User: The target is a SnoaL-like domain protein from Rhodobacterales: MTDSVSQFFAAWADSDPTTRDAAIDESLGTTIFYADPRTEAPLTTADAVKSYVGQFSEMAPGMPVSAVNISTTLNFARATVHFGAGERVQTGQYIADLDDAGKITRLVGFVGMGAPE
The starting binder is an antibody Fv: VH: EVQLQESGPSLVKPSQTLSLTCSVTGDSIRLNQWSWIRKFPGNKLEYMGYILSDIYTNYHPSLKSRISITRDTSKNQYYLQLNSVTTEDTATYYCARNPYEYWGQGTSVTVSS VL: DIVLTQSPATLSVTPGDSVSLSCRASQSSKAARHWYQQKSHESPRLLIKYATERISGIPSRFSGSGSGTDFTLSINSVETEDFGMYFCQQYSWELGTFGGGTKLEIK

Folding the sequences together gives this model.
């Protein structure tokens, strides 16, 4: 069984729009709030999220994306996400709110690992 | 309509830094992938690199040590900096929104003493 | 490190001729394949995306085909406006790579 956060980010690497959109729909709950450093405003519908991830897939075809470390407290998850591979890996931290079915209701992304300076 | 326009010097001396600006109208540079491409004498194209966000850039391996692509979203501009140029960097430089159909007009840069 | 080899380097034709331009990749990949036209003193213009999808506004005499390592741009009944350079491109999350180009010129 794949958790919703892993399923969501695996969709970012899926170049087939039909399977990608299905995976996004399966990972999201009925209320939706998505934001990352590239969004100007939160994305609050499944269609907006699918469009945004589809733009990413078109801009960077075949880029590997995966949630590589997920920690949970109650209905919250912190995920480390890798974008790319090898020397070009970029890392983000995402905080997810999950509903009772384990579906994502809020997901907020940040750049890097959050190391102190 | 989306439009891109390159600006910068047309002549740069060897060992200096080439700096170019791409001004974008009709689209926001916060989204999409913004690239620099150059055409050498002899009609060869080289994809120099792109910027996707302030923290995600990707560069041609042969240019990694001397190229930088940055952006200023408040001005809707992005930039090319190429350090330590030689006569082999003489080319027409284009900015482009990838992967699609929007290219700047190109700016001709000559590296010469 | 994928290299794109375009052939022939130059095609000399008379308007009305039909031509095929070849692009061969050094290895197969899932990367997108695009075709561009560049006329003298102009910027490149995207003709075909994803090997076969003609861009809106591009005349139907242009078509693309191929998969794997071998890709072809076909121009049926060349018109005087078609002369210029043609480039193929491989495009992926890593970087775009261009072929060396084919010059289409009047005989």
């Amino acid at each position: 069984m794949t958790d919703s956060v892993s399923q969501f980010f695996a969709a970012w690497a899926d170049s087939d729009p039909t399977t990608r959109d299905a995976a996004i729909d399966e990972s999201l709950g009925t209320t939706i709030f998505y934001a990352d450093p590239r969004t100007e405003a939160p994305l609050t519908t499944a269609d907006a999220v699918k469009s945004y991830v589809g733009q990413f897939s078109e801009m960077a075809p075949g880029m590997p994306v995966s949630a590589v470390n997920i920690s949970t407290t109650l209905n919250f998850a912190r995920a480390t996400v890798h974008f790319g591979a090898g020397e070009r890996v970029q890392t983000g931290q995402y905080i997810a709110d999950l509903d009772d079915a384990g579906k994502i209701t809020r997901l907020v992304g940040f750049v890097g690992m959050g190391a102190p300076e | 309509e989306v439009q891109l326009q390159e600006s910068g010097p047309s002549l740069v001396k060897p060992s200096q830094t080439l700096s170019l600006t791409c001004s974008v109208t009709g689209d926001s540079i916060r989204l999409n992938q913004w690239s620099w491409i150059r055409k050498f004498p002899g009609n060869k194209l080289e994809y120099m690199g792109y910027i996707l966000s302030d923290i995600y850039t990707n560069y041609h391996p042969s240019l990694k040590s001397r190229i930088s692509i940055t952006r200023d979203t408040s001005k809707n501009q992005y930039y090319l900096q190429l350090n330590s140029v030689t006569t082999e960097d003489t080319a027409t430089y284009y900015c482009a929104r990838n992967p699609y159909e929007y290219w700047g007009q190109g700016t001709s840069v000559t590296v010469s003493s | 490190d994928i290299v794109l080899t375009q052939s022939p380097a130059t095609l000399s034709v008379t308007p009305g001729d039909s031509v095929s331009l070849s692009c061969r990749a050094s290895q197969s990949s899932k990367a997108a394949r695009h075709w561009y036209q560049q006329k003298s003193h102009e910027s490149p213009r995207l003709l075909i995306k994803y090997a076969t999808e003609r861009i809106s506004g591009i005349p139907s005499r242009f078509s693309g085909s191929g998969s794997g390592t071998d890709f072809t741009l076909s121009i049926n009944s060349v018109e005087t406006e078609d002369f210029g350079m043609y480039f193929c491109q491989q495009y992926s999350w890593e970087l775009g790579t261009f072929g060396g180009g084919t010059k289409l010129e009047i005989k």
Where is the site?

Expert: It spans the target's P37–E40 loop, a helical stretch bearing Y52, Q55, F56, E58 and M59, and the A60–P64 loop. Target F83–A85, R88–Q90 and V111 complete it. Numbering runs sequentially along each chain, and the starting Fv has no reliable pose. All structures and outcomes here are computed, with no experiment to confirm them.

User: Does heavy-chain Y56N hurt predicted binding?

Expert: Yes, it hurts. A large aromatic in CDR-H2 becomes a small amide, but neither version docks reliably, so contacts cannot explain why.

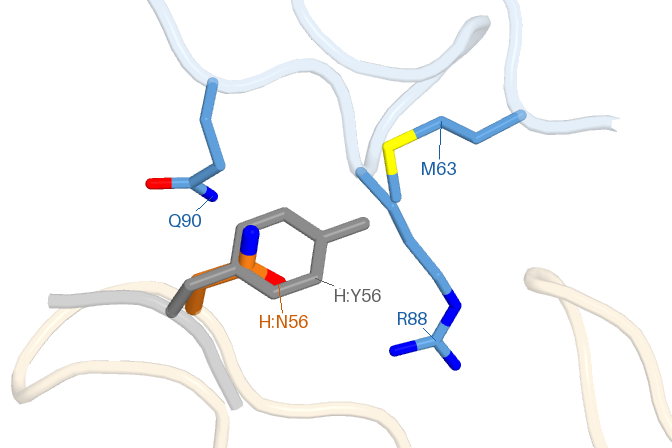
Heavy-chain Y56N near target M63, R88 and Q90, with the old side chain gray, the new one orange and target residues blue. These views use one predicted model apiece and draw its polar contacts as dashes; the text follows the consensus of the predictions, so the two can differ.

User: Would swapping the running best for heavy-chain N32H/light-chain W93I improve our hit?

Expert: No, it is a predicted setback. The pose stays uncertain, and the effects of the CDR-H1 and CDR-L3 edits cannot be separated.

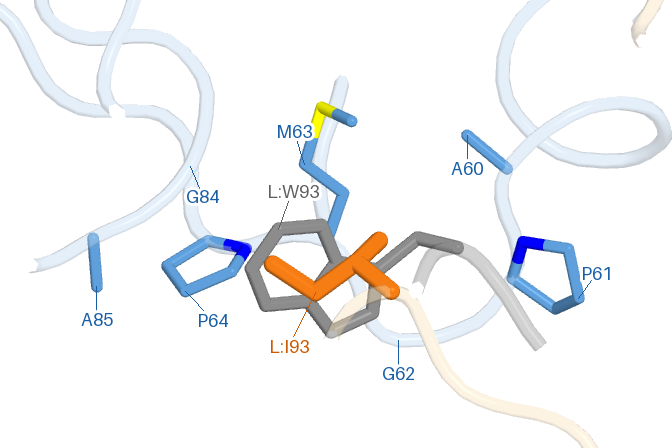
Light-chain W93I near target A60–P64, G84 and A85.

User: Which is predicted to bind more tightly, heavy-chain S53A/P99Y or the running best?

Expert: The variant, by far, and it becomes the running best. A well-defined pose emerges. Heavy-chain A53 in CDR-H2 rests against target R38, while Y99 in CDR-H3 lies against target E58 and M59 and hydrogen-bonds to E58. Tyrosine offers reach and a hydrogen-bond donor that proline lacks, though neither edit can take sole credit.

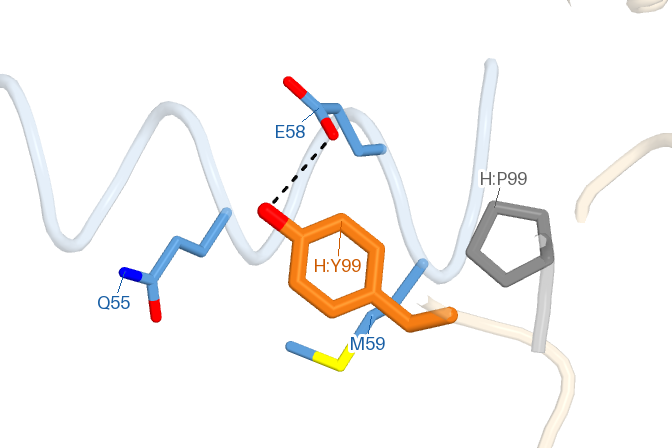
Heavy-chain P99Y with target Q55, E58 and M59.

User: Does heavy-chain L52F/D54K weaken binding?

Expert: Yes, predicted binding falls sharply, and the pose becomes uncertain. In the running best, heavy-chain L52 touches target M59, while D54 contacts target V111 and forms a salt bridge with target R38. Lysine could repel that arginine and phenylalanine could crowd the methionine, so either may be responsible.

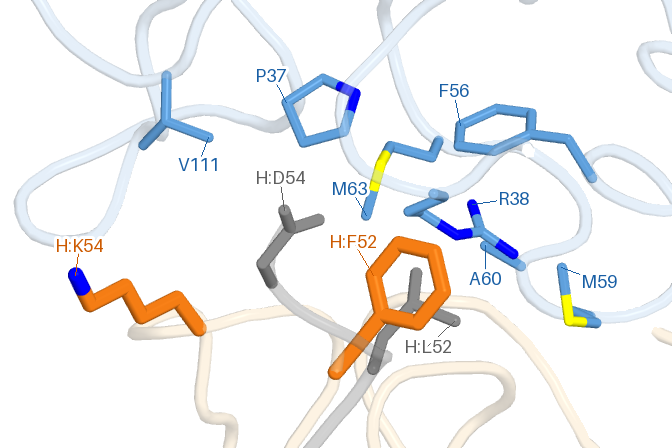
Heavy-chain L52F/D54K amid target residues including R38, M59 and V111.

User: Would moving to light-chain W93N be an improvement?

Expert: No, a large setback is predicted, with no dependable pose. Light-chain W93 spreads across target A60–P64, G84 and A85, hydrogen-bonding to the backbone of P61 and G62. Asparagine is probably too small and polar to cover that loop surface.

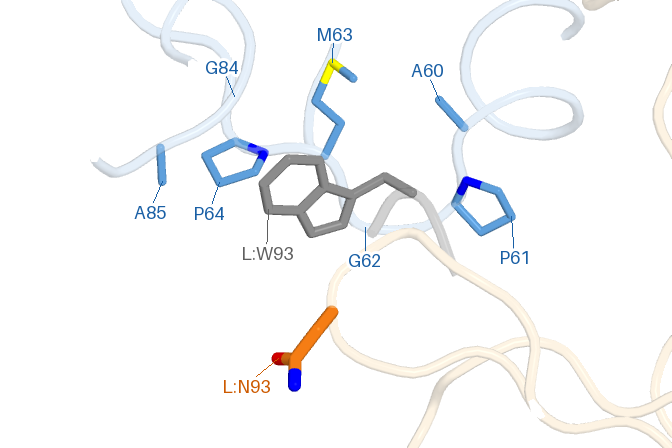
Light-chain W93N, laid onto the earlier pose, with target A60–P64, G84 and A85.

User: Compare heavy-chain I55T with the running best: which should bind more tightly?

Expert: The running best, by a wide predicted margin. Heavy-chain I55 nestles against target R38, F56 and F83, whereas the threonine variant has no settled pose. The phenylalanines likely favor a larger, fully nonpolar neighbor.

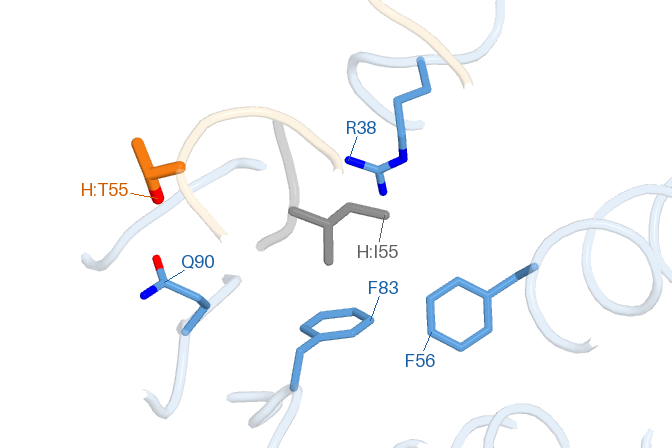
Heavy-chain I55T, laid onto the earlier pose, with target R38, F56, F83 and Q90.

User: Is heavy-chain N32S harmful?

Expert: Yes, it lowers predicted binding. Heavy-chain N32 leans on target M59, which the shorter serine only grazes. Reduced coverage of the methionine may account for the loss.

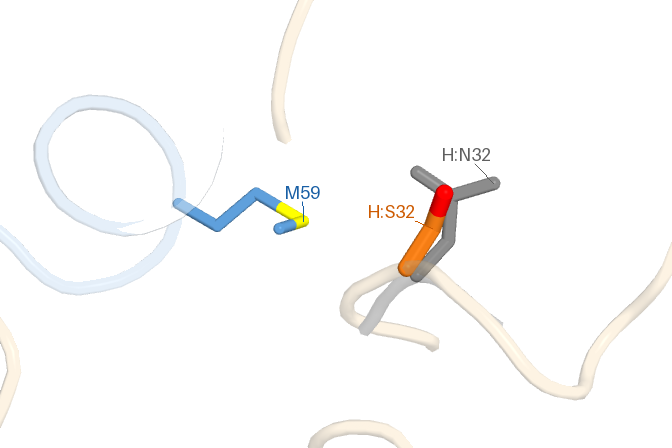
Heavy-chain N32S beside target M59.

User: Would heavy-chain Y56R/Y100S give us a better hit?

Expert: No, it is predicted to be much worse, and it no longer docks reliably. Heavy-chain Y56 contacts target M63, F83, G84, R88 and Q90 and hydrogen-bonds to the R88 backbone, while heavy-chain Y100 only brushes target E58. Replacing the well-packed ring with a positive charge near R88 seems the likelier cause, but the edits are not separated.

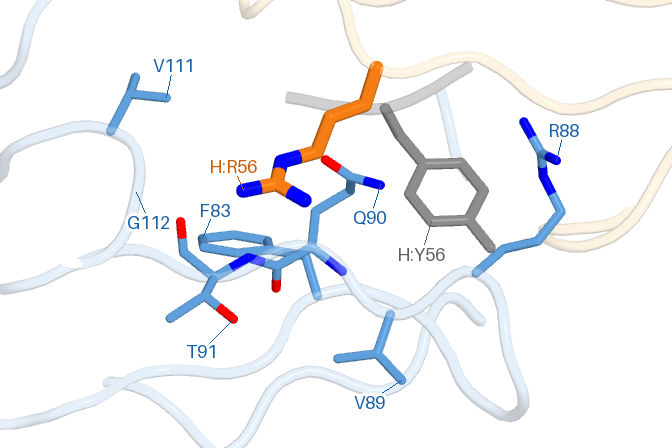
Heavy-chain Y56R, laid onto the earlier pose, near target F83, R88, Q90 and V111.

User: Between heavy-chain T57I and the running best, which has the stronger predicted binding?

Expert: The variant, which is carried forward. Heavy-chain T57 in CDR-H2 makes a backbone hydrogen bond to target R88, whereas isoleucine hardly reaches that residue. The contacts do not explain the gain.

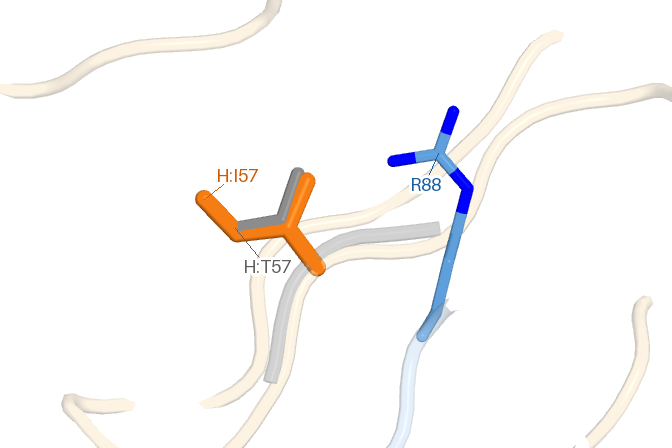
Heavy-chain T57I beside target R88.

User: Does heavy-chain I29A/light-chain G96S hurt binding?

Expert: No, it is predicted to help, and both edits join the running best. Neither position, in CDR-H1 and CDR-L3 respectively, steadily touches the target before or after. Elsewhere, heavy-chain R30 trades a hydrogen bond to the target's P37 backbone for packing against R38 and E40, and heavy-chain L31 gains target Y52. Heavy-chain N32 leaves target M59, and heavy-chain Y59 leaves target R88. The benefit may come indirectly, from loops settling differently.

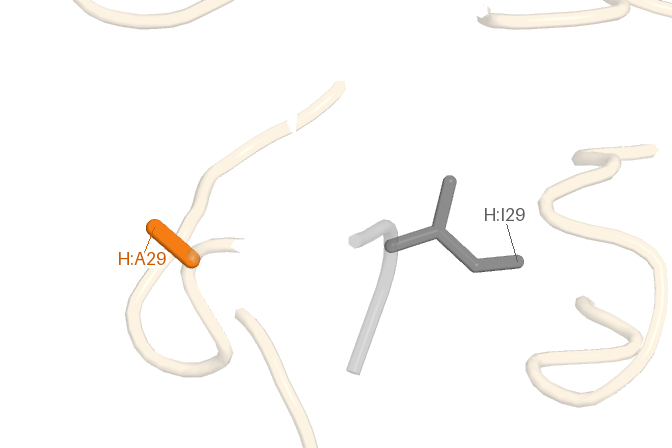
Heavy-chain I29A, with the old binder laid onto the new pose and no target residue close enough to draw.

User: Would replacing the running best with heavy-chain L31T/I55E help?

Expert: No, the prediction is a major setback. At heavy-chain 31, leucine touches target R38, Y52, Q55, F56 and M59, but threonine keeps only R38 and Y52. At heavy-chain 55, glutamate gives up isoleucine's packing, including target F56 and F83, for a salt bridge with R38, while heavy-chain D54 loses its own bridge there. Light-chain K49 also pairs with target E58, yet the new charge pairs apparently cannot replace the hydrophobic contacts.

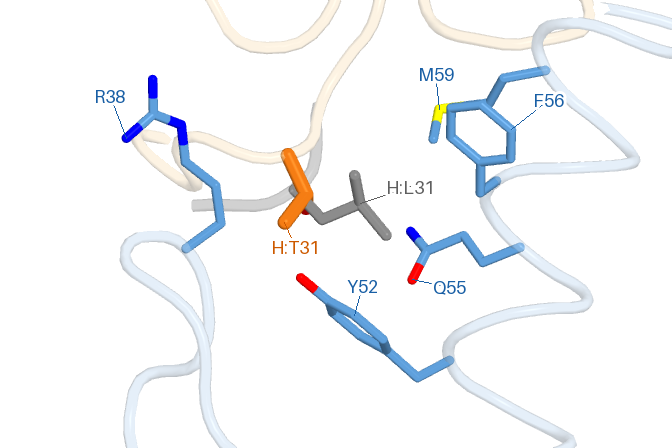
Heavy-chain L31T with target R38, Y52, Q55, F56 and M59.

User: Which is expected to hold the target more tightly, heavy-chain Y56E/Y99K or the running best?

Expert: The running best, by a long way in the predictions. Heavy-chain E56 keeps target M63 and forms a salt bridge with R88, but loses F83, G84, Q90 and the backbone hydrogen bond. Heavy-chain K99 merely skims target M59, losing tyrosine's hydrogen bonds to E58 and the M59 backbone. Although both charges look complementary to the target, the rings seem to offer more. Their separate contributions remain unclear.

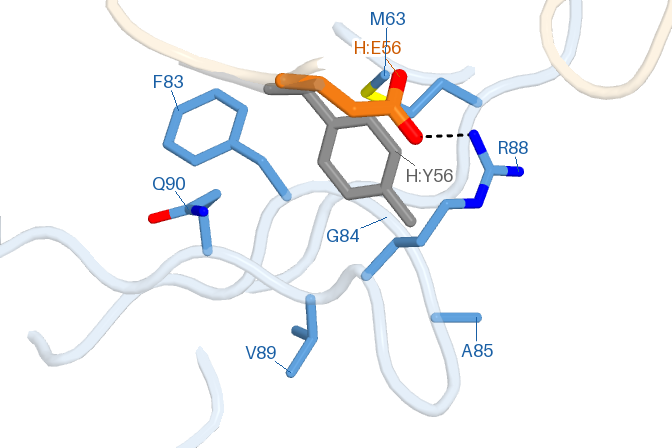
Heavy-chain Y56E near target M63, F83, G84, R88 and Q90.

User: Does heavy-chain Y56L cost us binding?

Expert: Yes, predicted binding drops. Leucine retains target M63 and R88 but loses F83, G84, Q90 and the hydrogen bond, although heavy-chain D54 and I55 pick up target Q90. This single edit suggests that hydrophobicity alone is not enough, and that tyrosine's reach or hydroxyl matters.

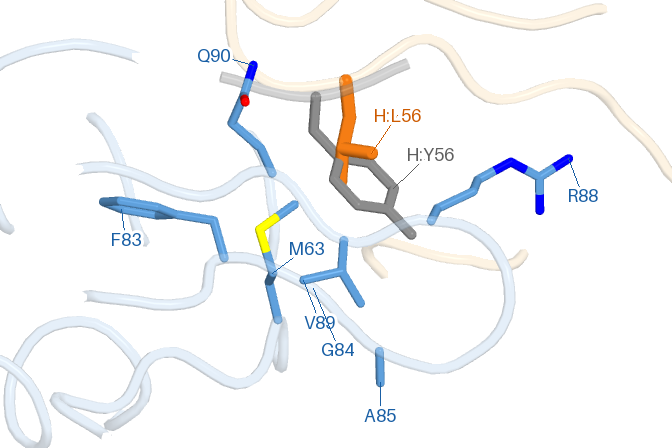
Heavy-chain Y56L near target M63, F83, G84, R88 and Q90.

User: Would switching to light-chain W93Y improve the hit?

Expert: No, it is a steep predicted setback. Tyrosine keeps the backbone-to-backbone hydrogen bond with target P61 and still touches A60 and G62–P64, but no longer packs against P61, G84 or A85. Since asparagine also fares poorly here, tryptophan's broad double ring is probably what spans both target loops.

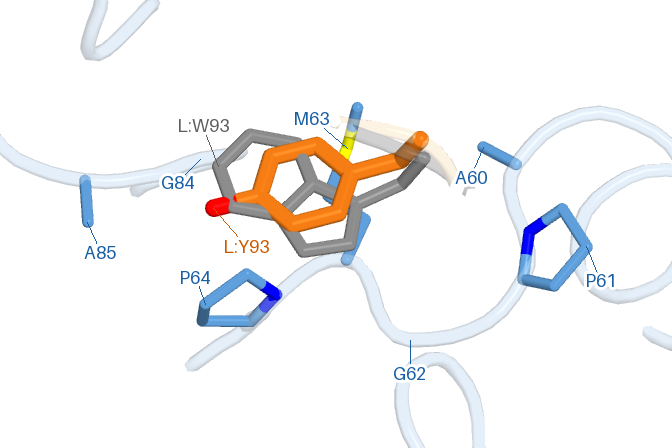
Light-chain W93Y with target A60–P64, G84 and A85.

User: How does light-chain Y91D compare with the running best?

Expert: The running best is predicted to bind far more tightly. Light-chain Y91 in CDR-L3 rests on target M59 and P61 and hydrogen-bonds to the M59 backbone. Aspartate scarcely reaches P61, and heavy-chain R30 and L31 also lose some packing. A short, charged side chain likely suits neither these nonpolar residues nor a backbone carbonyl, which needs a donor.

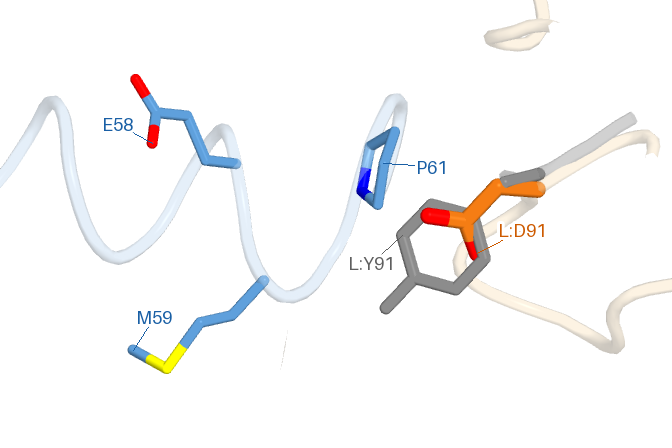
Light-chain Y91D with target E58, M59 and P61.

User: Which design is best overall?

Expert: The one carrying heavy-chain I29A/S53A/T57I/P99Y and light-chain G96S. It has a confidently modelled interface and far better predicted binding than the start.
Its sequence is: VH: EVQLQESGPSLVKPSQTLSLTCSVTGDSARLNQWSWIRKFPGNKLEYMGYILADIYINYHPSLKSRISITRDTSKNQYYLQLNSVTTEDTATYYCARNYYEYWGQGTSVTVSS VL: DIVLTQSPATLSVTPGDSVSLSCRASQSSKAARHWYQQKSHESPRLLIKYATERISGIPSRFSGSGSGTDFTLSINSVETEDFGMYFCQQYSWELSTFGGGTKLEIK

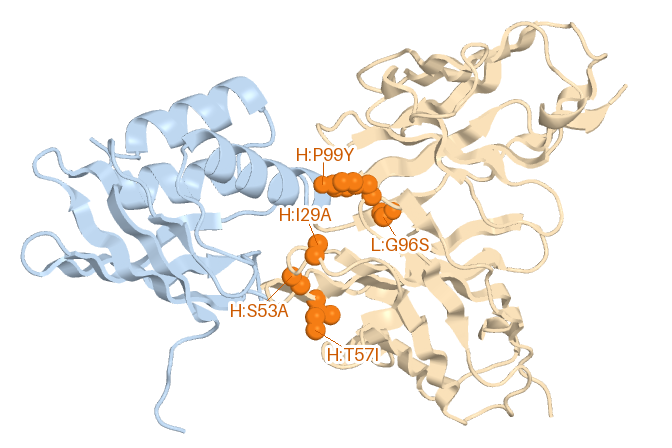
The final complex, with the target pale blue, the binder pale orange and side chains that differ from the start as orange spheres.

User: What does this target want from a binder?

Expert: The predictions favor large aromatics that combine packing with hydrogen bonds. Light-chain W93 covers the target's A60–P64 loop and reaches G84 and A85, light-chain Y91 meets target M59 and P61, and heavy-chain Y56 lies among target M63, F83 and R88. Heavy-chain Y99 engages target E58 and M59, though its evidence comes only from paired edits.

They also favor aliphatic side chains around target F56 and M59, supplied by heavy-chain L31, L52 and I55, with I55 the one tested alone. At the edge, heavy-chain D54 pairs with target R38, and heavy-chain R30 with target E40. Positions with little direct contact can matter too, as heavy-chain I57 suggests.

The predictions argue against shrinking the aromatics, even from tryptophan to tyrosine, against polar replacements in the hydrophobic patch, and against giving up broad packing for a salt bridge.